# Design review: a minibinder against methylated-DNA--protein-cysteine methyltransferase

The target was methylated-DNA--protein-cysteine methyltransferase from Pseudomonadota, possibly a single domain of it.

Target sequence: MPQLSLLTPLGALTISEDDGAIVALDWGRGRDQEETSGLRAAADQLQDYFDGKRMVFELPLAPFGSPFRQRVWAALCAIPPGETRSYGDIARALGSSARAVGQANGDNPIPIIIPCHRVVGGGGALGGYSGGEGPETKRYLLELERRALRHVPGQQGILV

Starting binder sequence: MSPRERRDARLYARDILDFARHDPGFALDLVEEAAREGPEVAGRVMDEVLRALGRDYELGRELARMFEEFMRRNPEVLEAFAREVLRR

Modelled complex:
Amino acid sequence: MPQLSLLTPLGALTISEDDGAIVALDWGRGRDQEETSGLRAAADQLQDYFDGKRMVFELPLAPFGSPFRQRVWAALCAIPPGETRSYGDIARALGSSARAVGQANGDNPIPIIIPCHRVVGGGGALGGYSGGEGPETKRYLLELERRALRHVPGQQGILV
Amino acid sequence: MSPRERRDARLYARDILDFARHDPGFALDLVEEAAREGPEVAGRVMDEVLRALGRDYELGRELARMFEEFMRRNPEVLEAFAREVLRR
Repeated sequence: MPQLSLLTPLGALTISEDDGAIVALDWGRGRDQEETSGLRAAADQLQDYFDGKRMVFELPLAPFGSPFRQRVWAALCAIPPGETRSYGDIARALGSSARAVGQANGDNPIPIIIPCHRVVGGGGALGGYSGGEGPETKRYLLELERRALRHVPGQQGILV
Repeated sequence: MSPRERRDARLYARDILDFARHDPGFALDLVEEAAREGPEVAGRVMDEVLRALGRDYELGRELARMFEEFMRRNPEVLEAFAREVLRR
């Protein structure tokens, strides 16, 4: 399974693909490095994101999980950059429970690109947020997005 | 059951088994989601979960009671579950 690592302000990240789609983003440098066209595109878009030049990813994603997890992750991708939603907001939109949504959000296989950091609020019965990103990482990503939006997209739209 | 439906059932069952010990209500949440895929998927999920718990008397009994209540309200799921139990 091809993977490629890149260095970011959060340290090294590793992206993995399968059959032309991104399937994972892990913290740290991976042991293998292969520059497929899909991994190159993902790495370039991540660099643009961290540089504040891109806030929306345009990549084929194939995260592994149940149909319910797929619905949760799709709902996360609909949250605009710089905005947040509560677990309850997502659960209401899906007709599900905040408990189940929180678990799926915490087990996101492609963080940053699937924006689990944009979900905030009362963690639910399954406990707090897990995974490699702590509260500090979430704050960093939200601040990055908000800074980028203050300087670029809204002002361009005003000229029309 | 299609290969995709068997795969989905396995994924739901795995999620339940990973987390139901801490919150058994999570099991019903996911059985409800599986039932949206179809009664066969929900029936398979419940069968796999109960078989995997085996000799875990407290959790297995609790989930069995919860699943029985769900099936009482969802007869098509009960029929699918019965078929899964007898498939062996």

However plausible they seem, all structures and binding outcomes here were computed, not measured.

## Trial 1: Phe26Ala and Glu33Arg

Compared with the starting design, the binder carrying Phe26Ala and Glu33Arg was predicted to bind far worse. Both positions lay in binder helix 2. Phe26 had packed against target Arg99, Ala100 and Gln103, while Glu33 had touched target Phe68, formed a salt bridge with Arg71 and hydrogen-bonded to Ser96. The variant had no reliable bound structure, but an arginine facing target Arg71 could have turned attraction into repulsion. This trial alone could not separate the replacements.

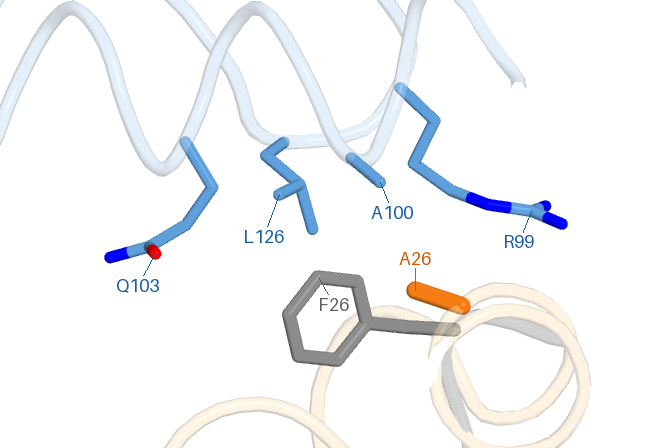
Phe26Ala, overlaid on the earlier design's pose, with the old side chain in gray, the new one in orange and target Arg99, Ala100, Gln103 and Leu126 in blue. Only one of the repeated predictions is pictured each time, with dashes for its possible hydrogen bonds; the text follows the consensus of the predictions, so the two can differ.

## Trial 2: Leu11Ala

Modeling suggested that, with Leu11Ala, the binder lost much of its affinity for the target. Leu11, in binder helix 1, had rested against target Phe64 and Ser66. Alanine suits a helix but offers only a methyl group, so it may have left too little packing in this version of the interface. The variant could not be placed with confidence.

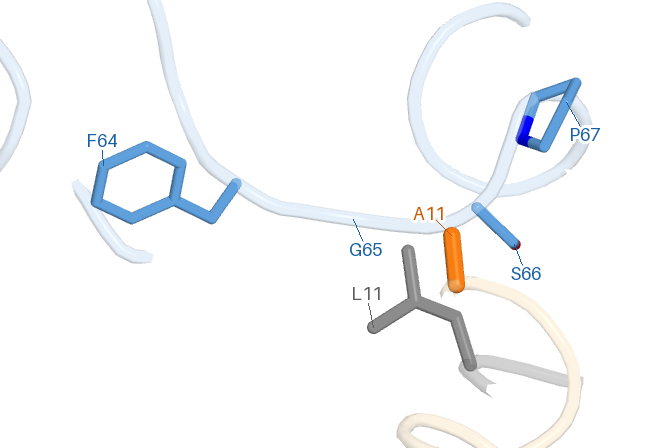
Binder Leu11Ala beside target Phe64, Gly65, Ser66 and Pro67.

## Trial 3: Phe70Trp

The bottom line on Phe70Trp was much poorer predicted binding. Phe70 sat in binder helix 4 and made no consistent contact with the target, so the contacts did not explain the result. The larger ring may have disturbed the packing of the binder's own helices.

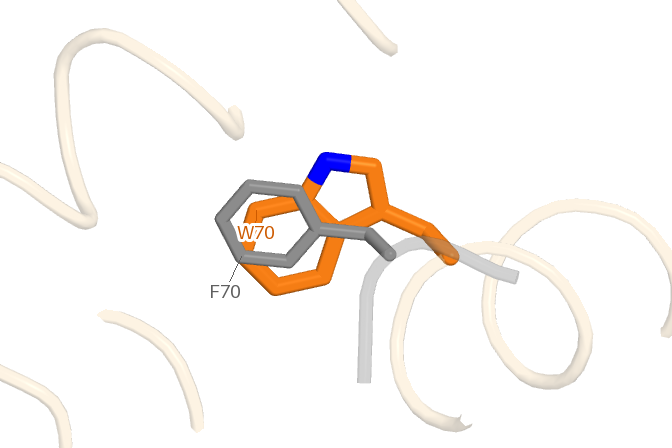
Binder Phe70Trp, with no target residue near enough to be drawn.

## Trial 4: Glu37Leu

The Glu37Leu variant was predicted to fall far short of the best design so far, still the starting sequence. Glu37, in binder helix 2, had lain against target Pro67 and paired with the positive charge of Arg71. Leucine could supply nonpolar surface but no salt bridge, which suggested that the charge mattered here. No dependable complex emerged.

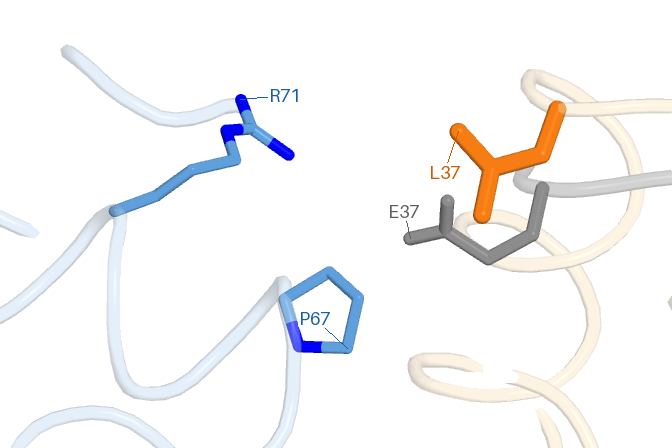
Binder Glu37Leu beside target Pro67 and Arg71.

## Trial 5: Phe26Ala

With Phe26Ala alone in place, predicted binding stayed about level. The alanine still touched target Arg99 but no longer reached Ala100 or Gln103, and binder Asp15 gained a hydrogen bond to target Ser66. The ring thus seemed dispensable despite its contacts, pointing to Glu33Arg, alone or in combination, as the problem in trial 1. The replacement was not carried forward.

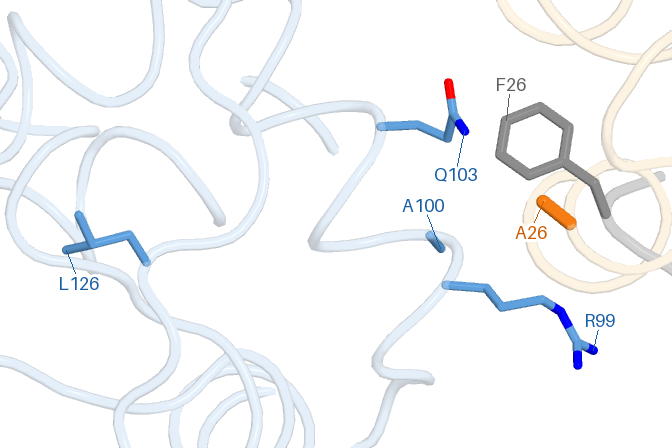
Binder Phe26Ala with target Arg99, Ala100, Gln103 and Leu126.

## Trial 6: Tyr12Gln and Asp29Trp

The binding prediction for Tyr12Gln with Asp29Trp was a large loss. Tyr12, in binder helix 1, had covered target Ser66, Pro67 and Phe68 and hydrogen-bonded to the Phe68 backbone. Asp29, in binder helix 2, had made a hydrogen bond to target Ser97 and a salt bridge with Arg99. Losing the tyrosine ring or trading a small acid for a bulky neutral group could each have hurt, and no trustworthy pose was available to distinguish them.

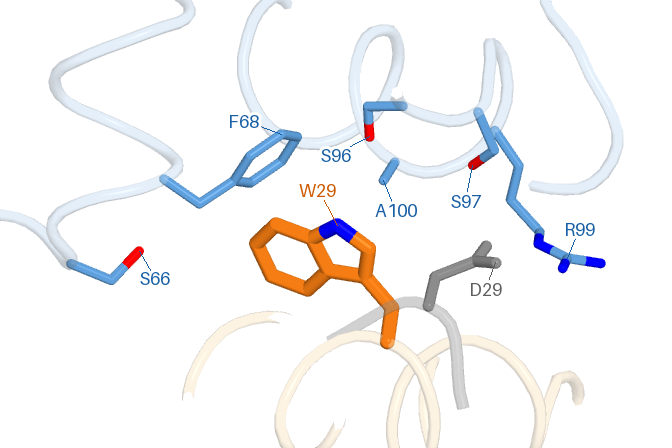
Binder Asp29Trp, overlaid on the earlier pose, with target residues including Ser96, Ser97, Arg99 and Ala100.

## Trial 7: Tyr12His

Against the best design so far, Tyr12His came out far worse in predicted binding, with no clear placement on the target. Histidine kept an aromatic ring, but a smaller and more polar one. It probably could not both cover target Pro67 and reach the Phe68 backbone as tyrosine had.

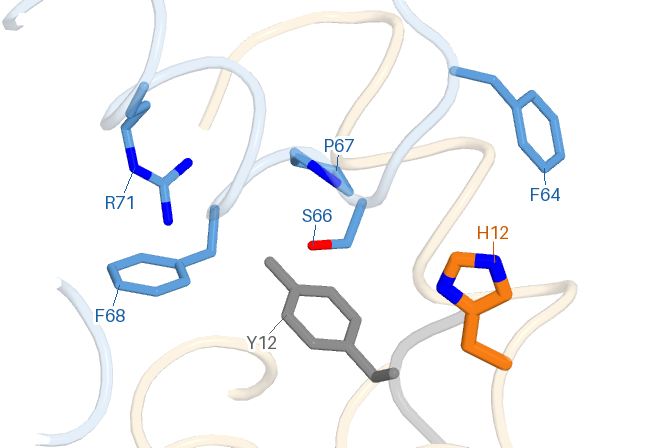
Binder Tyr12His, overlaid on the earlier pose, with target Phe64, Ser66, Pro67, Phe68 and Arg71.

## Trial 8: Leu30Met and Glu33Lys

Modeling suggested that Leu30Met and Glu33Lys together cost the binder a great deal of affinity. Both original residues had contacted target Phe68 from binder helix 2. Lysine, like arginine earlier, reversed the charge facing target Arg71, a plausible reason why no convincing complex formed. A contribution from the more flexible methionine could not be excluded.

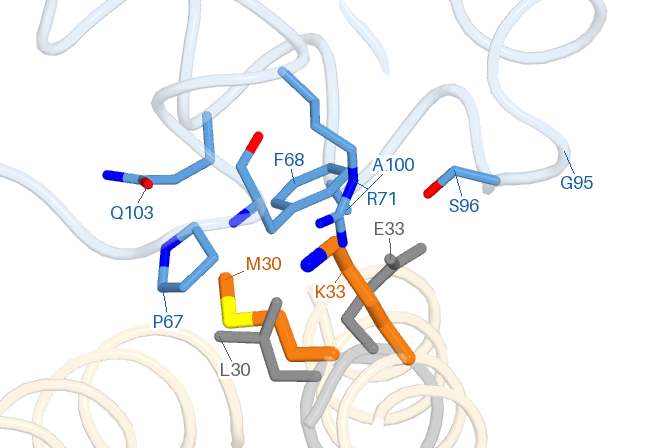
Binder Leu30Met and Glu33Lys, overlaid on the earlier pose, with target residues including Phe68, Arg71, Ser96 and Gln103.

## Trial 9: Leu11Met

For Leu11Met, the upshot was much poorer computed binding and an uncertain pose. Methionine is hydrophobic and close to leucine in size, but unbranched and more flexible. Taken with the alanine result, this suggested that the starting interface relied on the particular fit of leucine against target Phe64 and Ser66.

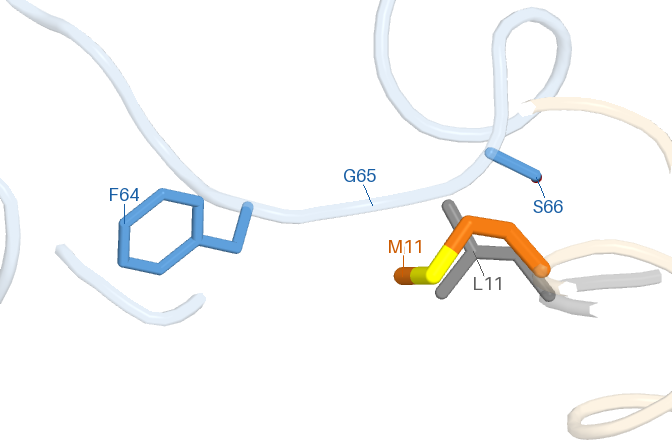
Binder Leu11Met beside target Phe64, Gly65 and Ser66.

## Trial 10: Tyr12Leu and Phe26His

The pair Tyr12Leu and Phe26His was predicted to underperform the best design so far by a wide margin. Leucine had no hydroxyl to offer the backbone of target Phe68, and histidine brought a polar ring to the site facing target Arg99, Ala100 and Gln103. Since binder position 26 had tolerated alanine, Tyr12Leu was the likelier cause, though neither replacement was tested alone and the new contacts were unresolved.

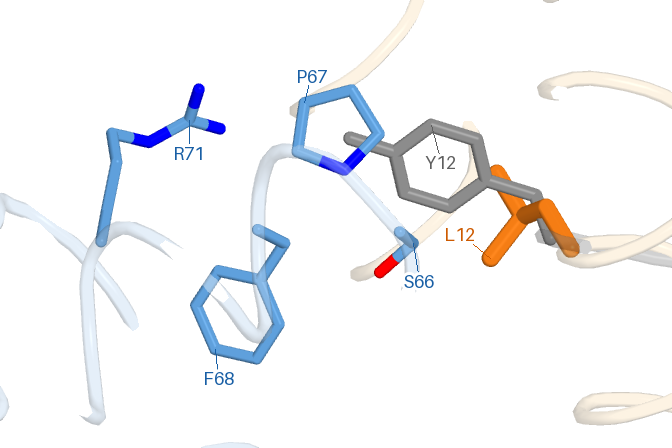
Binder Tyr12Leu, overlaid on the earlier pose, with target Ser66, Pro67, Phe68 and Arg71.

## Trial 11: Tyr12Trp

With Tyr12Trp in place, predicted binding fell sharply, and the binder found no well-defined position on the target. Tryptophan is bulkier than tyrosine and holds its hydrogen-bond donor elsewhere. Every variant changing binder position 12 had fared badly, suggesting that target Ser66, Pro67 and Phe68 suited tyrosine's specific combination of ring size and terminal hydroxyl.

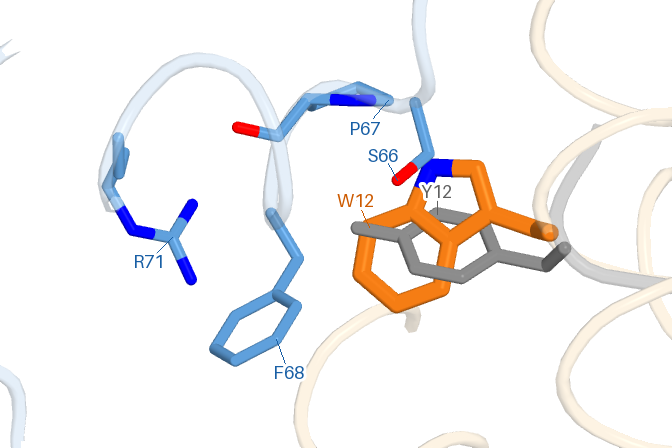
Binder Tyr12Trp beside target Ser66, Pro67, Phe68 and Arg71.

## Trial 12: Glu37Asp

The computed verdict on Glu37Asp was a large gain in binding. Aspartate kept the packing against target Pro67 and the salt bridge with Arg71, while binder Asp29 picked up a contact with target Ala100. Such similar contacts did not explain the size of the gain. Unlike leucine, aspartate preserved the charge, and its shorter chain may have been less costly to hold still. This variant became the best design so far.

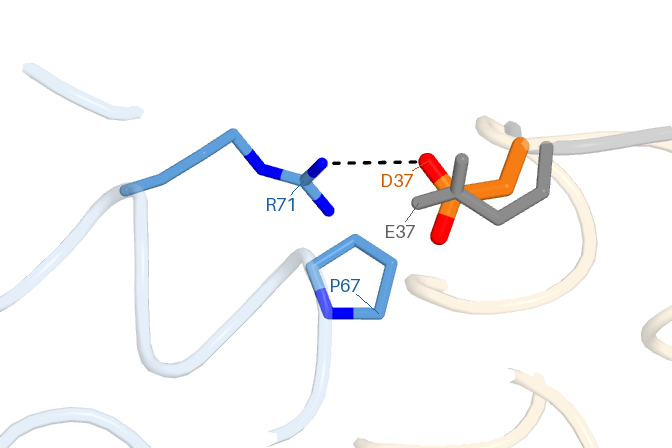
Binder Glu37Asp beside target Pro67 and Arg71.

## Trial 13: Asp15Tyr and Asp29Trp

Relative to the Asp37 design, adding Asp15Tyr and Asp29Trp gave far worse predicted binding. Asp15, in binder helix 1, had formed a salt bridge with target Arg69. Binder Asp29 had done the same with target Arg99 while also contacting Ser97 and Ala100. Lost charge pairing or added bulk could explain the lack of a reliable complex. Asp29Trp had now appeared in two poor variants, but never alone.

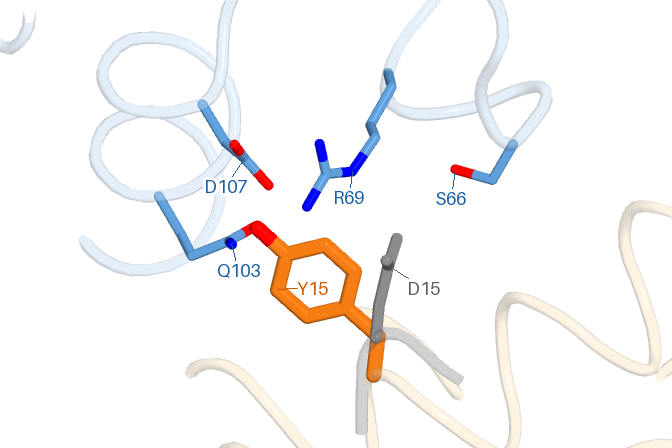
Binder Asp15Tyr, overlaid on the earlier pose, with target Ser66, Arg69, Gln103 and Asp107.

## Trial 14: Leu11Ala and Leu30Tyr

Modeling suggested that, with Leu11Ala and Leu30Tyr, the binder gained affinity. Binder Leu30 had touched only target Phe68. Tyrosine kept that contact and reached target Arg69 and Gln103, packing against and hydrogen-bonding to both. Binder Ala11 retained contact with target Ser66 but gave up Phe64 and Gly65.

Elsewhere, binder Arg14 settled against target Phe64, and binder Asp15 hydrogen-bonded to the side chain and backbone of target Ser66. Binder Asp23 lost its packing and salt bridge with target Arg99, and binder Asp29 lost its hydrogen bond to target Ser97.

Because Leu11Ala had been harmful in the starting design, tyrosine's added reach was a plausible source of the gain, though it was not isolated. Both replacements joined Asp37 in the best design so far.

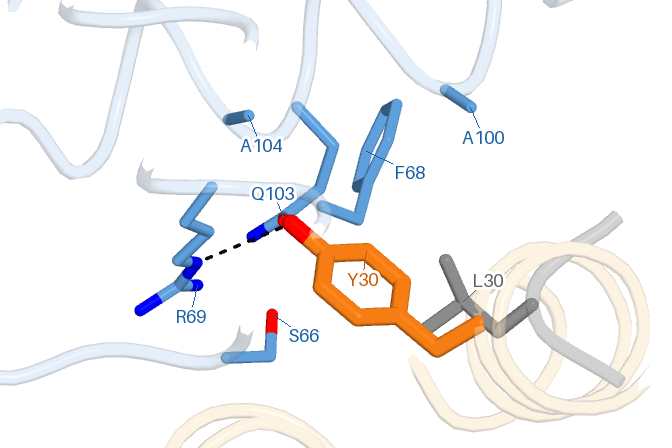
Binder Leu30Tyr with target Ser66, Phe68, Arg69, Ala100, Gln103 and Ala104.

## Trial 15: Glu33Leu

The bottom line on Glu33Leu was much weaker predicted binding, without a credible pose. Leucine might still have packed against target Phe68, but could make neither the salt bridge to Arg71 nor the hydrogen bond to Ser96. As this replacement added no positive charge, it suggested that losing the acid was itself costly, consistent with the arginine and lysine variants.

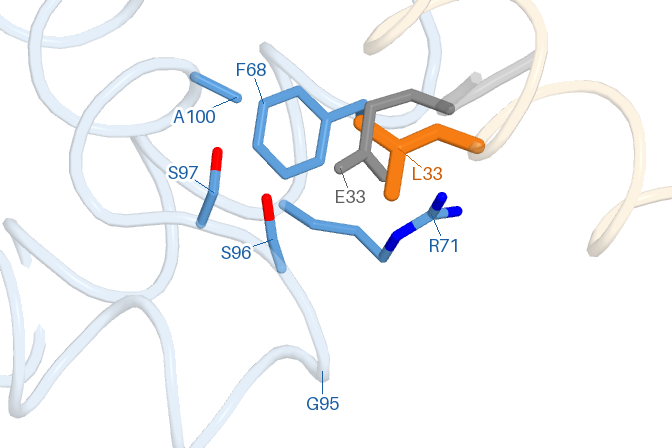
Binder Glu33Leu with target Phe68, Arg71, Gly95, Ser96, Ser97 and Ala100.

## Trial 16: Arg14Lys

The Arg14Lys variant roughly matched the best design so far in predicted binding. From binder helix 1, lysine leaned on target Phe64 as arginine had. Both side chains are long and positively charged, and this contact apparently did not require arginine's guanidinium group. Arg14 was kept.

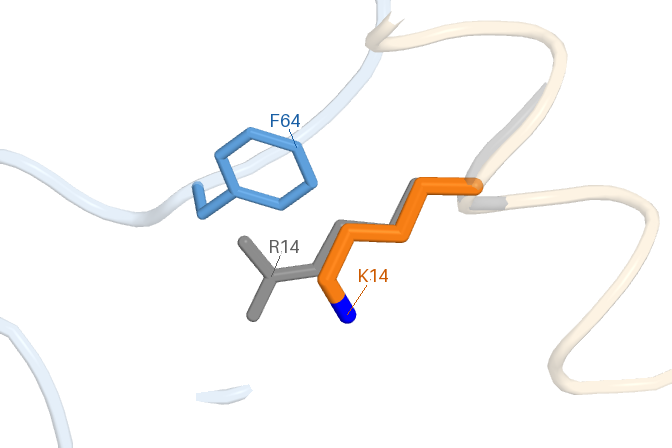
Binder Arg14Lys beside target Phe64.

## Trial 17: Asp8Gln and Tyr30Leu

With Asp8Gln and Tyr30Leu in place, predicted binding dropped steeply and the pose became uncertain. Asp8, in binder helix 1, had touched target Pro67. Restoring leucine at binder position 30 removed the group that had hydrogen-bonded to target Arg69 and Gln103, and recreated the Ala11 and Leu30 pairing of trial 2. This fitted the idea that Ala11 depended on Tyr30, although Asp8Gln may also have contributed.

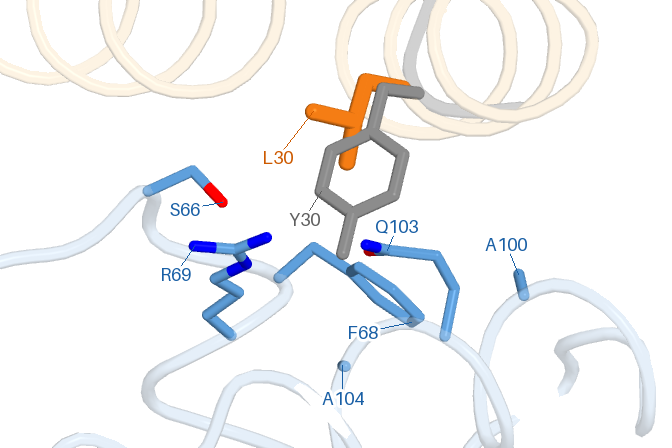
Binder Tyr30Leu, overlaid on the earlier pose, with target residues including Phe68, Arg69 and Gln103.

## The final design and what the target wants

The best design overall came from trial 14 and carried Leu11Ala, Leu30Tyr and Glu37Asp. It had a confidently modeled interface and was predicted to bind far better than the starting design.

Final binder sequence: MSPRERRDARAYARDILDFARHDPGFALDYVEEAARDGPEVAGRVMDEVLRALGRDYELGRELARMFEEFMRRNPEVLEAFAREVLRR

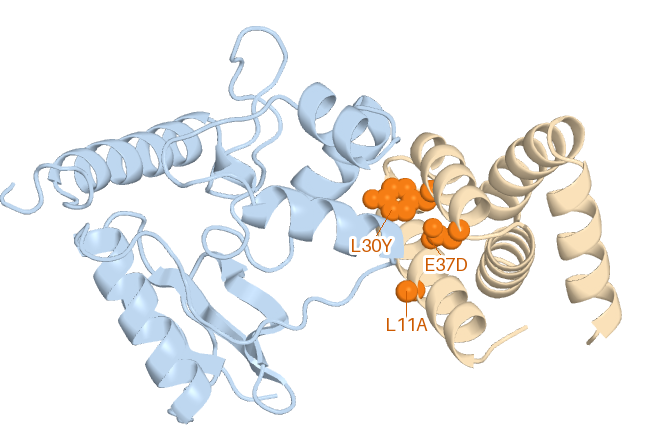
The whole final complex, with the target in pale blue, the binder in pale orange and the side chains that differ from the start as orange spheres.

The predictions favored acidic side chains on binder helices 1 and 2 facing the target's arginines: Asp15 for target Arg69, Asp29 for target Arg99, and Glu33 and Asp37 for target Arg71. The evidence was firmest at binder positions 33 and 37, with the shorter acid preferred at 37. Positions 15 and 29 were changed only in combinations.

They also favored tyrosines around target Phe68, where a ring could pack and a hydroxyl could hydrogen-bond. Binder Tyr12 reached that residue's backbone, and binder Tyr30 spanned to target Arg69 and Gln103. Binder position 11 depended on context, preferring leucine in the starting design and accepting alanine alongside Tyr30 and Asp37. Alanine was tolerated at binder position 26 and lysine at 14. Binder Phe19, Gly25 and Arg36 also contacted the target but went untested.

The changes to avoid, on these predictions, were removing or reversing the negative charges facing target Arg71, replacing binder Tyr12, putting bulky aromatics at binder positions 15 and 29 together, and enlarging binder Phe70 to tryptophan, even though it made no lasting contact with the target.